# An antibody Fv against a PqqD family protein, variant by variant

## The starting design

The starting design is an antibody Fv that sits against a largely helical face of its target, a PqqD family protein from Actinomycetes.

Starting design: VH: QVELVQSGAEVKKPGESLKISCKGSGYNFKLATIGWVRQAPGKGLEWMGIIRLRVDRTRYSPSFQGQVTISADKSISTAYLQWSSLKASDTAMYYCARSDRLALYLIYDYWGQGTLVTVSS VL: DIALTQPASVSGSPGQSITISCTGTSSVLGNHNLVSWYQQHPGKAPKLMIYEVSKRPSGVSNRFSGSKSGNTASLTISGLQAEDEADYYCSSLAGDHGNLVFGGGTKLTVL

Target: MTPDSVPVPRLDVRFRNIRGQVLIARGEDALELTEAAAFVFRRIDGTRTVRRIGEELAAEYGIGADEAVTDAGDVLTHLAEAGFIGVEAPSS

Predicted complex (target, then binder):
Amino acid sequence: MTPDSVPVPRLDVRFRNIRGQVLIARGEDALELTEAAAFVFRRIDGTRTVRRIGEELAAEYGIGADEAVTDAGDVLTHLAEAGFIGVEAPSS
Amino acid sequence: QVELVQSGAEVKKPGESLKISCKGSGYNFKLATIGWVRQAPGKGLEWMGIIRLRVDRTRYSPSFQGQVTISADKSISTAYLQWSSLKASDTAMYYCARSDRLALYLIYDYWGQGTLVTVSS
Amino acid sequence: DIALTQPASVSGSPGQSITISCTGTSSVLGNHNLVSWYQQHPGKAPKLMIYEVSKRPSGVSNRFSGSKSGNTASLTISGLQAEDEADYYCSSLAGDHGNLVFGGGTKLTVL
Repeated sequence: MTPDSVPVPRLDVRFRNIRGQVLIARGEDALELTEAAAFVFRRIDGTRTVRRIGEELAAEYGIGADEAVTDAGDVLTHLAEAGFIGVEAPSS
Repeated sequence: QVELVQSGAEVKKPGESLKISCKGSGYNFKLATIGWVRQAPGKGLEWMGIIRLRVDRTRYSPSFQGQVTISADKSISTAYLQWSSLKASDTAMYYCARSDRLALYLIYDYWGQGTLVTVSS
Repeated sequence: DIALTQPASVSGSPGQSITISCTGTSSVLGNHNLVSWYQQHPGKAPKLMIYEVSKRPSGVSNRFSGSKSGNTASLTISGLQAEDEADYYCSSLAGDHGNLVFGGGTKLTVL
């Protein structure tokens, strides 16, 4: 994923907070999210770019914007590879 | 099963070059972050830097910027730590560690066994 | 790094509880929950014991617990056992790039 990519939520994914543990689930698959990864996941709306999500992450955690955009891209790429999110198809 | 296996101990002289390795298995290597940590004899842990394998970007602690090179070969699931000219003060144990694939802020859940580097005349 | 301050040593007797502190600034520690604790036995690699202040990885005993108040994180070990004798390091963010810093380490002695 690049900074201009737009991650897309999947309707079959559920977000749960169980005993302080943040989880996302899809069918029988579940994945624990760290606090900051959960922040990024909650910003996925099909309109925010990776760059915008990263800038919001930077503001929340008081870190540099360039590093936070990279961090957001890492999380979003891992989530896409694991099948928990989609990416907007190029203009069609 | 996640595993990080490091190259063996090294005995070197000042001015020599060295490249040590860390081979990962049991996870998707190219989506992870690999960090390097130094521990001088009888001293604490020092964070040296990372490579973000997805984007092939390195980041160094200010104390180690320009002193070492962190790199990787994703085709063989291996990260490297490299010196162009060793100093006696480089004598230490060197650990590689994996940051959890969804951790943004360097939570090291698996560690290599360490590589002892001894630099003496 | 001096950014995270730990006591050099702590001690306790088998069965007691002890607490190891880790103090930083608000930017390094107080304003976020990205604090971890590592255990290191002599000659061994560090092992992650606690992440995000208070979370335990799978396989870590519930005798280990973590907390944070203000600029101080704490690792508490209850029911001390001989095998708990080790060095303990906290870690957190340092600076505006999200770099990692370790505390100076605390040697736990079980008497």

All structures and binding changes here are computed predictions, not experimental observations. The prefixes H: and L: mark the binder's heavy and light chains, and target residues have no prefix. Numbering is sequential along each chain and follows no antibody scheme.

CDR-H2 meets an acidic stretch of the target, where H:R52 forms salt bridges with D71 and D74, H:R54 with D74, and H:R59 with E67. CDR-H3 covers a more hydrophobic patch: H:L102 rests against L31, H78 and L79, while H:L104 and H:Y105 gather around A36. On the light chain, L:L34 touches Y61, and L:E52 lies against T34 and E35.

Each variant is compared with the reference, the best design so far, which is initially the starting design.

## H:R57Y and L:K55I

The H:R57Y and L:K55I variant is predicted to leave this binder far less able to bind the target. In the reference, H:R57 hydrogen-bonds to T70 and L:K55 grazes G20. The variant cannot be placed reliably on the target, so contacts cannot explain the loss, and neither mutation can be singled out. The reference stays.

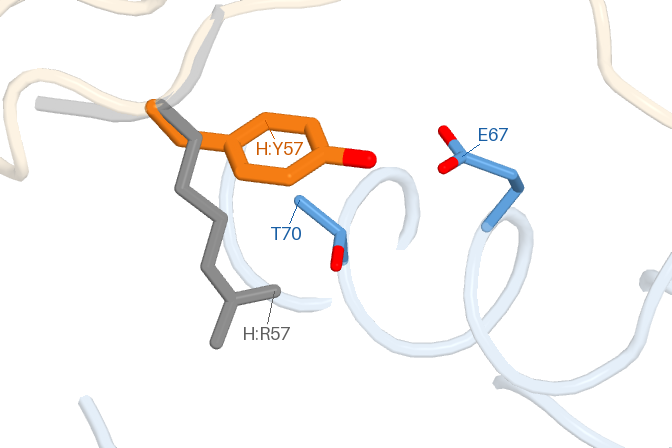
H:R57Y is overlaid on the reference pose near E67 and T70, with the old side chain gray, the new one orange and target residues blue. These views use one predicted model apiece and draw its polar contacts as dashes; the text counts only contacts that most of the models share.

## H:L104P and H:Y105F

H:L104P with H:Y105F is classed as affinity-enhancing in the prediction. The proline keeps the leucine's contacts with A36, D71 and V75 but gives up L57. The phenylalanine keeps A36 and I63 and adds L57 and Y61. A ring without a hydroxyl may settle more easily into this nonpolar patch, although the pair does not separate the mutations' contributions. Both are carried forward.

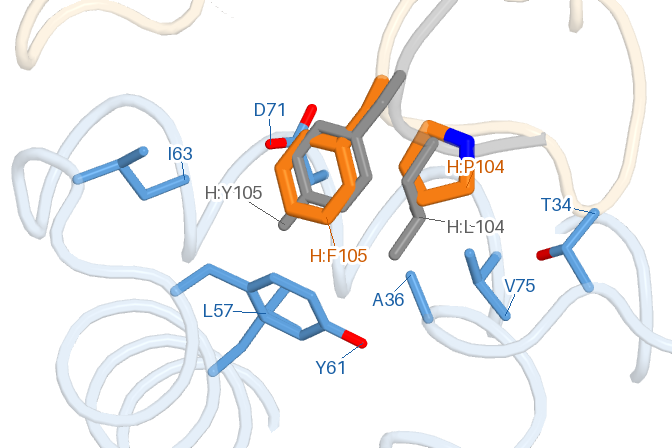
H:L104P and H:Y105F are shown with A36, L57, Y61, I63, D71 and V75.

## L:H32K

For binding to the target, L:H32K is predicted to be beneficial. The CDR-L1 histidine has no stable contact, whereas lysine brushes Y61, G62 and I63. Elsewhere, H:P104 gains contact with A37, L:Y51 meets T34, and L:E52 hydrogen-bonds to the A36 backbone. Since the lysine's own contacts are light, the benefit may come from better seating of its neighbors. This variant becomes the reference.

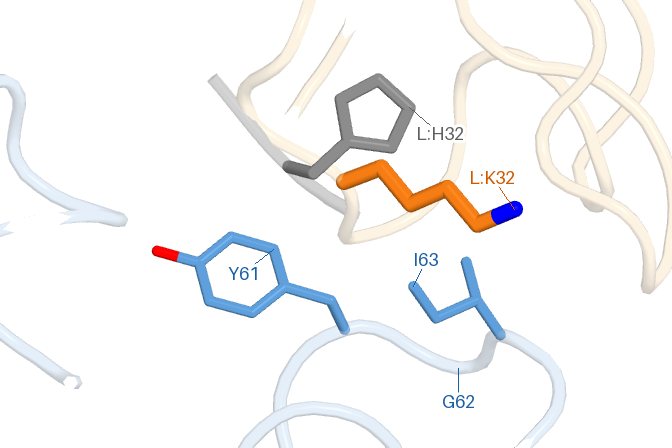
L:H32K is shown beside Y61, G62 and I63.

## H:R101P and L:G98N

With H:R101P and L:G98N, the modelled interaction with the target is strengthened. In CDR-H3, proline loses the arginine's backbone hydrogen bond to H78 but still touches that residue and adds D74. In CDR-L3, where glycine has no steady partner, asparagine lies against I63 and E67 and hydrogen-bonds to the G64 backbone, as L:D96 loses its own bond there.

H:R57 also gains a salt bridge with E67, H:L102 reaches V75, and L:K32 settles onto I63. A stiffer CDR-H3 and a better-filled light-chain interface are both plausible reasons. Both mutations join the reference.

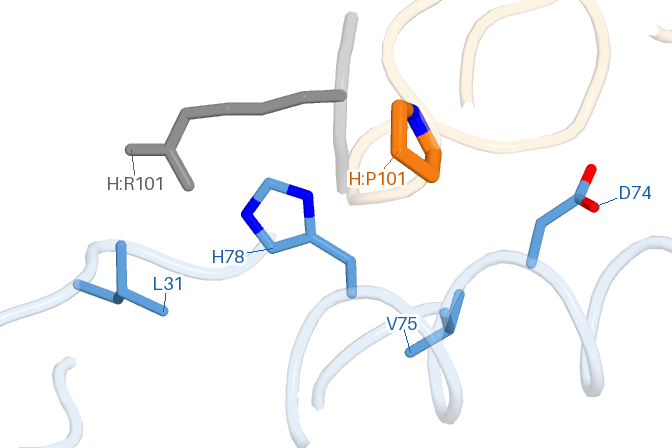
H:R101P is shown with the target's L31, D74, V75 and H78.

## H:R59K

If H:R59K is tested, it should come out about level with the reference. Lysine lies against E67 and forms a salt bridge with it, just as arginine does. Either long, positive side chain seems to serve at this CDR-H2 position. The reference keeps its arginine.

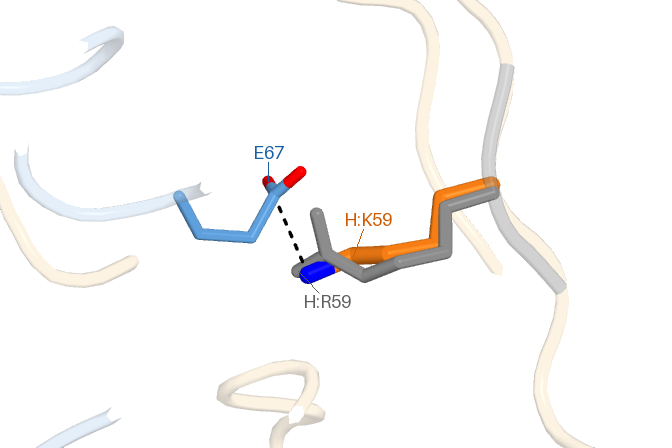
H:R59K is shown next to E67.

## H:T33Y

H:T33Y is expected to leave the binder less able to bind the target. The CDR-H1 threonine only skims D74, while tyrosine presses against it and hydrogen-bonds to D71 and D74. However, H:V55 and H:R57 both lose their packing against T70. The bulky ring may make its new bonds at the cost of displacing CDR-H2. It is not kept.

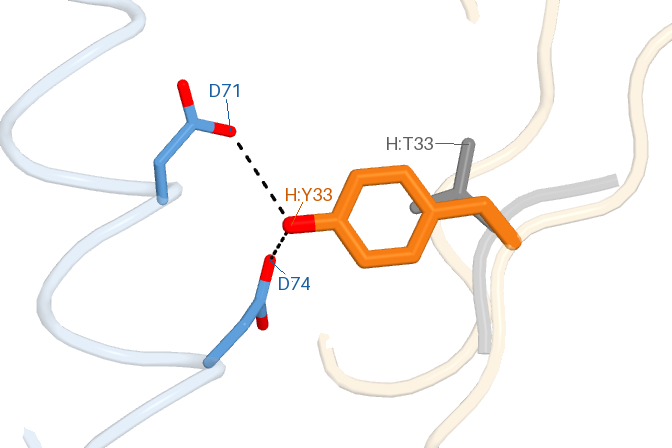
H:T33Y is shown with D71 and D74.

## H:R57D and L:H97T

The prediction classes H:R57D with L:H97T as roughly affinity-neutral. Aspartate gives up the arginine's salt bridge with E67 and its contacts with T70, and puts a negative charge near E67. L:T97 grazes E67 as the histidine does. A new backbone hydrogen bond between L:G95 and G64 may compensate, or H:R57 may matter less than its contacts suggest. The reference is unchanged.

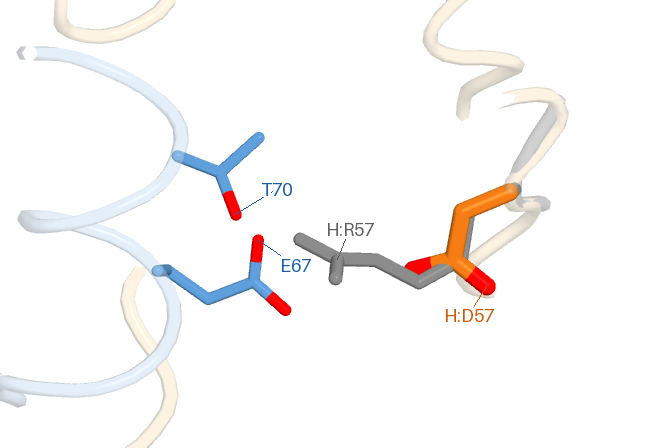
H:R57D is shown near E67 and T70.

## H:R54I and H:L102G

For predicted binding, H:R54I with H:L102G is strongly detrimental. Isoleucine still touches D74 and T77, but loses the salt bridge with D74 and the hydrogen bonds to the M1 and T70 backbones. H:L102 nestles among L31, L33, V75, H78 and L79, with its backbone bonded to T34, whereas glycine only skims A37, V75 and H78. Lost charge pairing and an emptied hydrophobic pocket could both contribute. Neither mutation is kept.

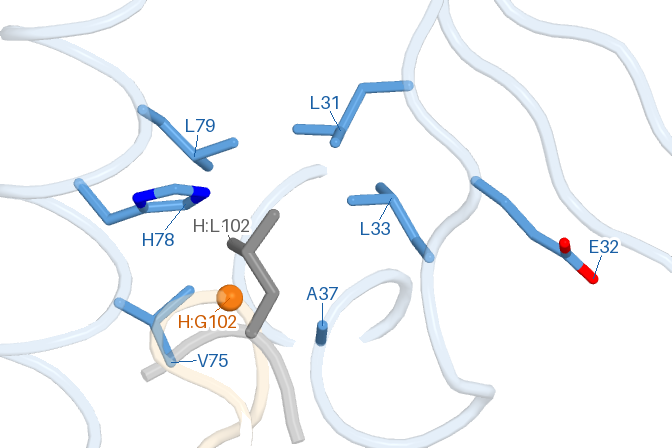
H:L102G is shown among the target's L31, L33, A37, V75, H78 and L79.

## H:P104L and L:K55H

With H:P104L and L:K55H, the computed interaction is essentially preserved. The restored leucine keeps the proline's contacts and adds A37. In CDR-L2, histidine stays against E35 but trades the lysine's salt bridge for a hydrogen bond. H:R57 loses its E67 salt bridge and T70 packing. Tolerance of leucine hints that H:Y105F drives the earlier gain, though it does not isolate that effect. The reference stands.

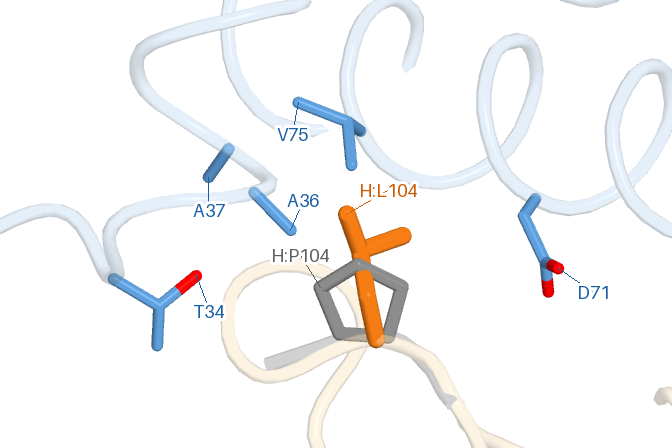
H:P104L is shown with T34, A36, A37, D71 and V75.

## L:K55S

If tested, L:K55S is expected to finish about even with the reference. The short serine loses the lysine's packing and salt bridge with E35 and finds no lasting replacement. That salt bridge therefore seems to add little, as often happens when water can satisfy both charges. The mutation is not carried forward.

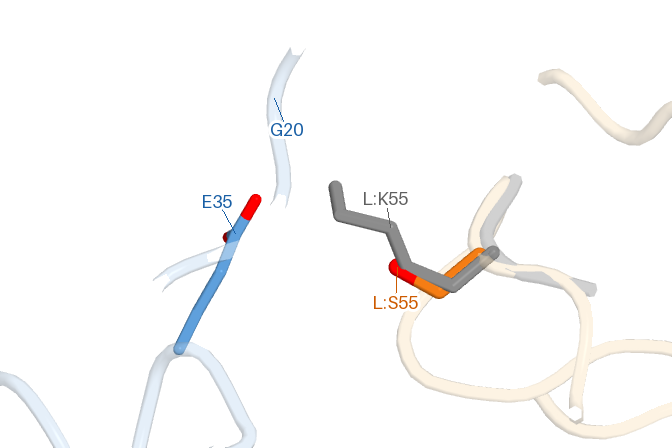
L:K55S is shown with G20 and E35.

## H:L102V and L:N98R

H:L102V with L:N98R is predicted to make the binder less able to hold the target. Valine retains L33, H78 and the backbone bond to T34, but no longer reaches L31, V75 or L79. Arginine keeps I63 and E67 and exchanges the G64 hydrogen bond for a salt bridge with D71. The new charge pair apparently fails to offset an underfilled pocket, the lost bond, or both. The reference remains.

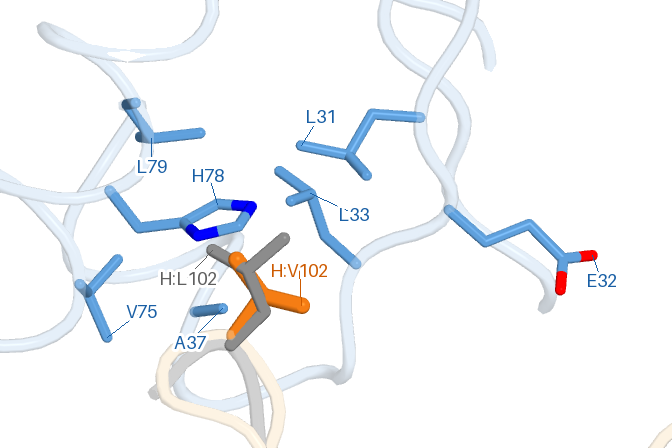
H:L102V is shown among the target's L31, L33, V75, H78 and L79.

## H:V55R and L:N98R

H:V55R with L:N98R is classed as strongly affinity-reducing in the prediction. H:R55 swaps the valine's contact with T70 for a salt bridge with D74. L:R98 pairs with D71 but loses I63 and G64. Meanwhile H:R52 loses its E67 salt bridge and T70 packing, and H:R54 releases M1 and pairs with E81. The added arginines may crowd acidic residues that already have partners, disturbing CDR-H2. Both are dropped.

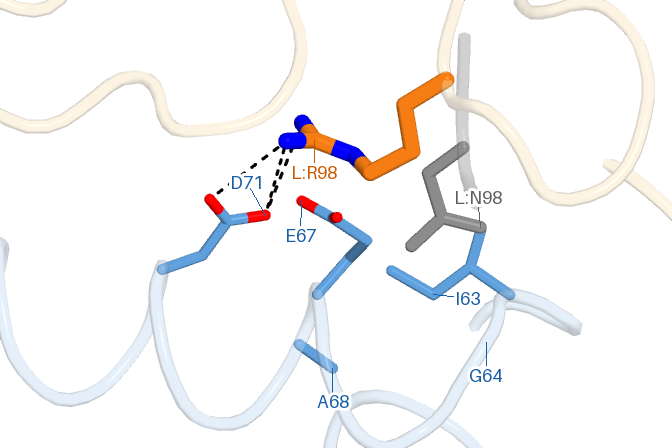
L:N98R is shown with I63, G64, E67, A68 and D71.

## L:N98V

For binding to the target, L:N98V is computed to be detrimental. Valine still lies against I63 and E67, but its side chain cannot hydrogen-bond to the G64 backbone, and L:K32 loses its packing against I63. Because valine is close to asparagine in size, this single mutation suggests that the polar amide matters. Asparagine stays.

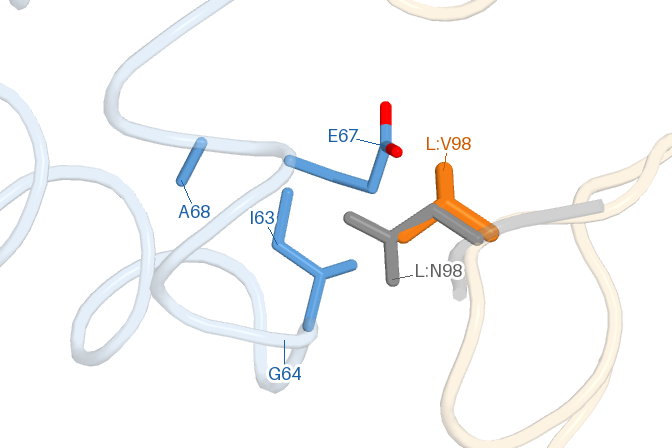
L:N98V is shown with I63, G64, E67 and A68.

## H:R52H and H:P104L

With H:R52H and H:P104L, the predicted interaction is greatly weakened. Histidine keeps T70 and hydrogen-bonds to D74, but the arginine's salt bridges with E67, D71 and D74 disappear. H:V55 and H:R57 also stop packing against T70. Leucine again adds A37. Since H:P104L is tolerated alongside L:K55H, the likelier cause is the shorter, mostly uncharged histidine facing an acidic cluster. The reference is retained.

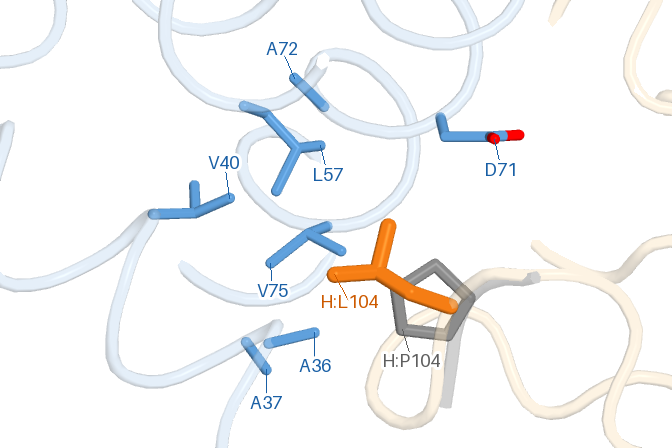
H:P104L is shown with A36, A37, L57, D71 and V75.

## H:R54D and H:V55S

If H:R54D and H:V55S are tested together, they should come out behind the reference. Aspartate loses the arginine's hydrogen bonds, packing and salt bridge, and sets a like charge beside D74. Serine lets go of T70, and H:L102 loses V75. Charge repulsion and thinner packing are both reasonable explanations. Neither mutation is adopted.

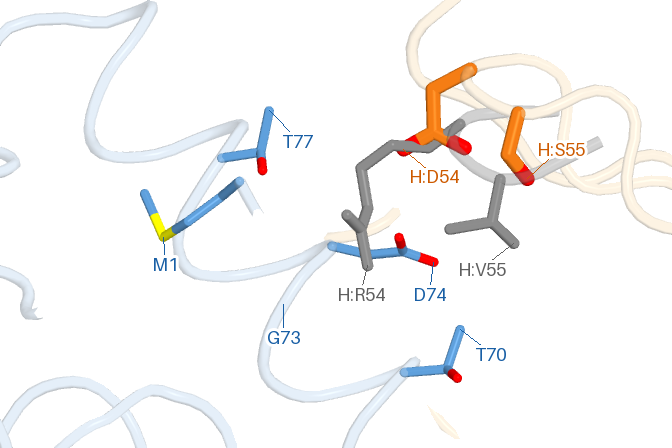
H:R54D and H:V55S are shown with M1, T70, G73, D74 and T77.

## H:R52K and H:R59N

H:R52K with H:R59N is expected to reduce the binder's ability to bind. Lysine keeps T70 and the salt bridges with D71 and D74 but loses E67, which H:N59 now only brushes. L:N98 also loses I63 and its bond to G64. Removing salt bridges to E67 at both positions may loosen the neighboring light-chain contacts as well. The reference holds.

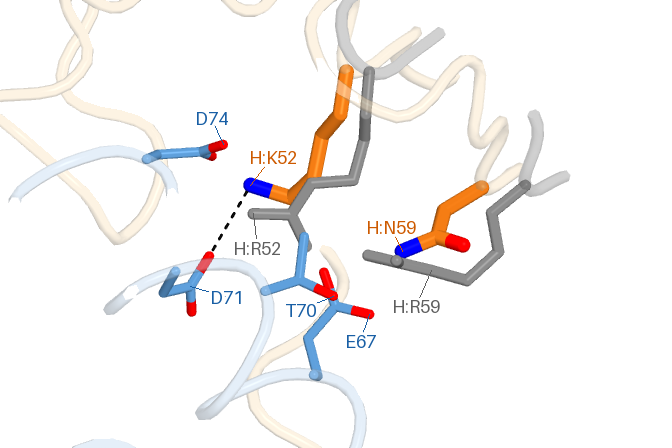
H:R52K and H:R59N are shown with E67, T70, D71 and D74.

## H:R57Y

On its own, H:R57Y is predicted to be about affinity-neutral. Tyrosine replaces the E67 salt bridge with a hydrogen bond and packing, while both it and H:V55 lose T70. Together with the H:R57D variant, this suggests a permissive position. The large loss for H:R57Y with L:K55I may therefore reflect the isoleucine, the combination or the different starting interface. The reference is unchanged.

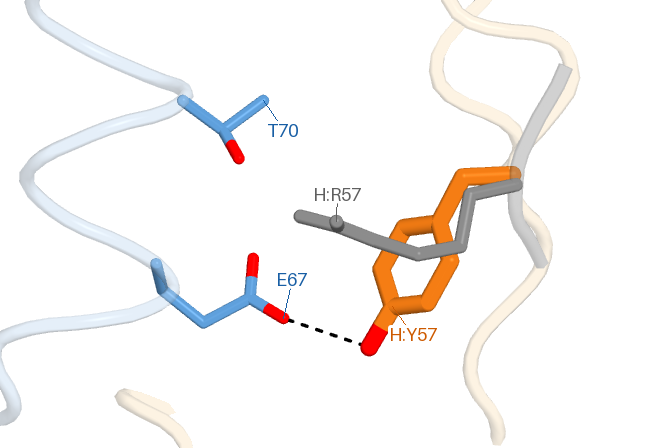
H:R57Y is shown beside E67 and T70.

## The final design and what the target favors

The best design overall carries H:R101P, H:L104P, H:Y105F, L:H32K and L:G98N. It is predicted to bind far better than the starting design, and its interface is modelled with confidence.

Final design: VH: QVELVQSGAEVKKPGESLKISCKGSGYNFKLATIGWVRQAPGKGLEWMGIIRLRVDRTRYSPSFQGQVTISADKSISTAYLQWSSLKASDTAMYYCARSDPLAPFLIYDYWGQGTLVTVSS VL: DIALTQPASVSGSPGQSITISCTGTSSVLGNKNLVSWYQQHPGKAPKLMIYEVSKRPSGVSNRFSGSKSGNTASLTISGLQAEDEADYYCSSLAGDHNNLVFGGGTKLTVL

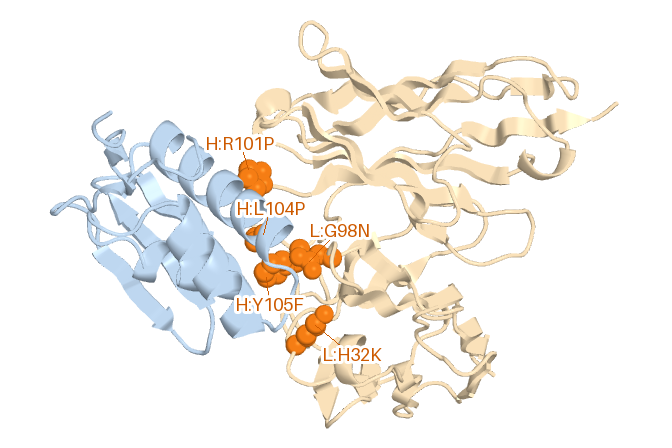
The whole final complex is shown with the target pale blue, the binder pale orange and the side chains that differ from the start as orange spheres.

The predictions favor long, positive side chains facing E67, D71 and D74. Arginine is preferred at H:52 and H:54, although the evidence comes from paired mutations, and either arginine or lysine serves at H:59.

Next to that acidic stretch, they favor nonpolar packing from CDR-H3: leucine at H:102 to fill the pocket around L31, V75 and L79, and phenylalanine at H:105 against L57, Y61 and I63. Proline fits at H:101, and H:104 appears to accept proline or leucine. On the light chain, they favor lysine at L:32 and asparagine at L:98, whose amide reaches the G64 backbone. H:57 and L:55 tolerate the substitutions tried in the final background, despite forming salt bridges there.

The predictions argue against shrinking H:102, removing positive charge at H:52 or H:54, placing a bulky ring at H:33, or adding arginines together at H:55 and L:98. On this target, a new hydrogen bond or salt bridge seems a poor trade when it disturbs the contacts that CDR-H2 already makes.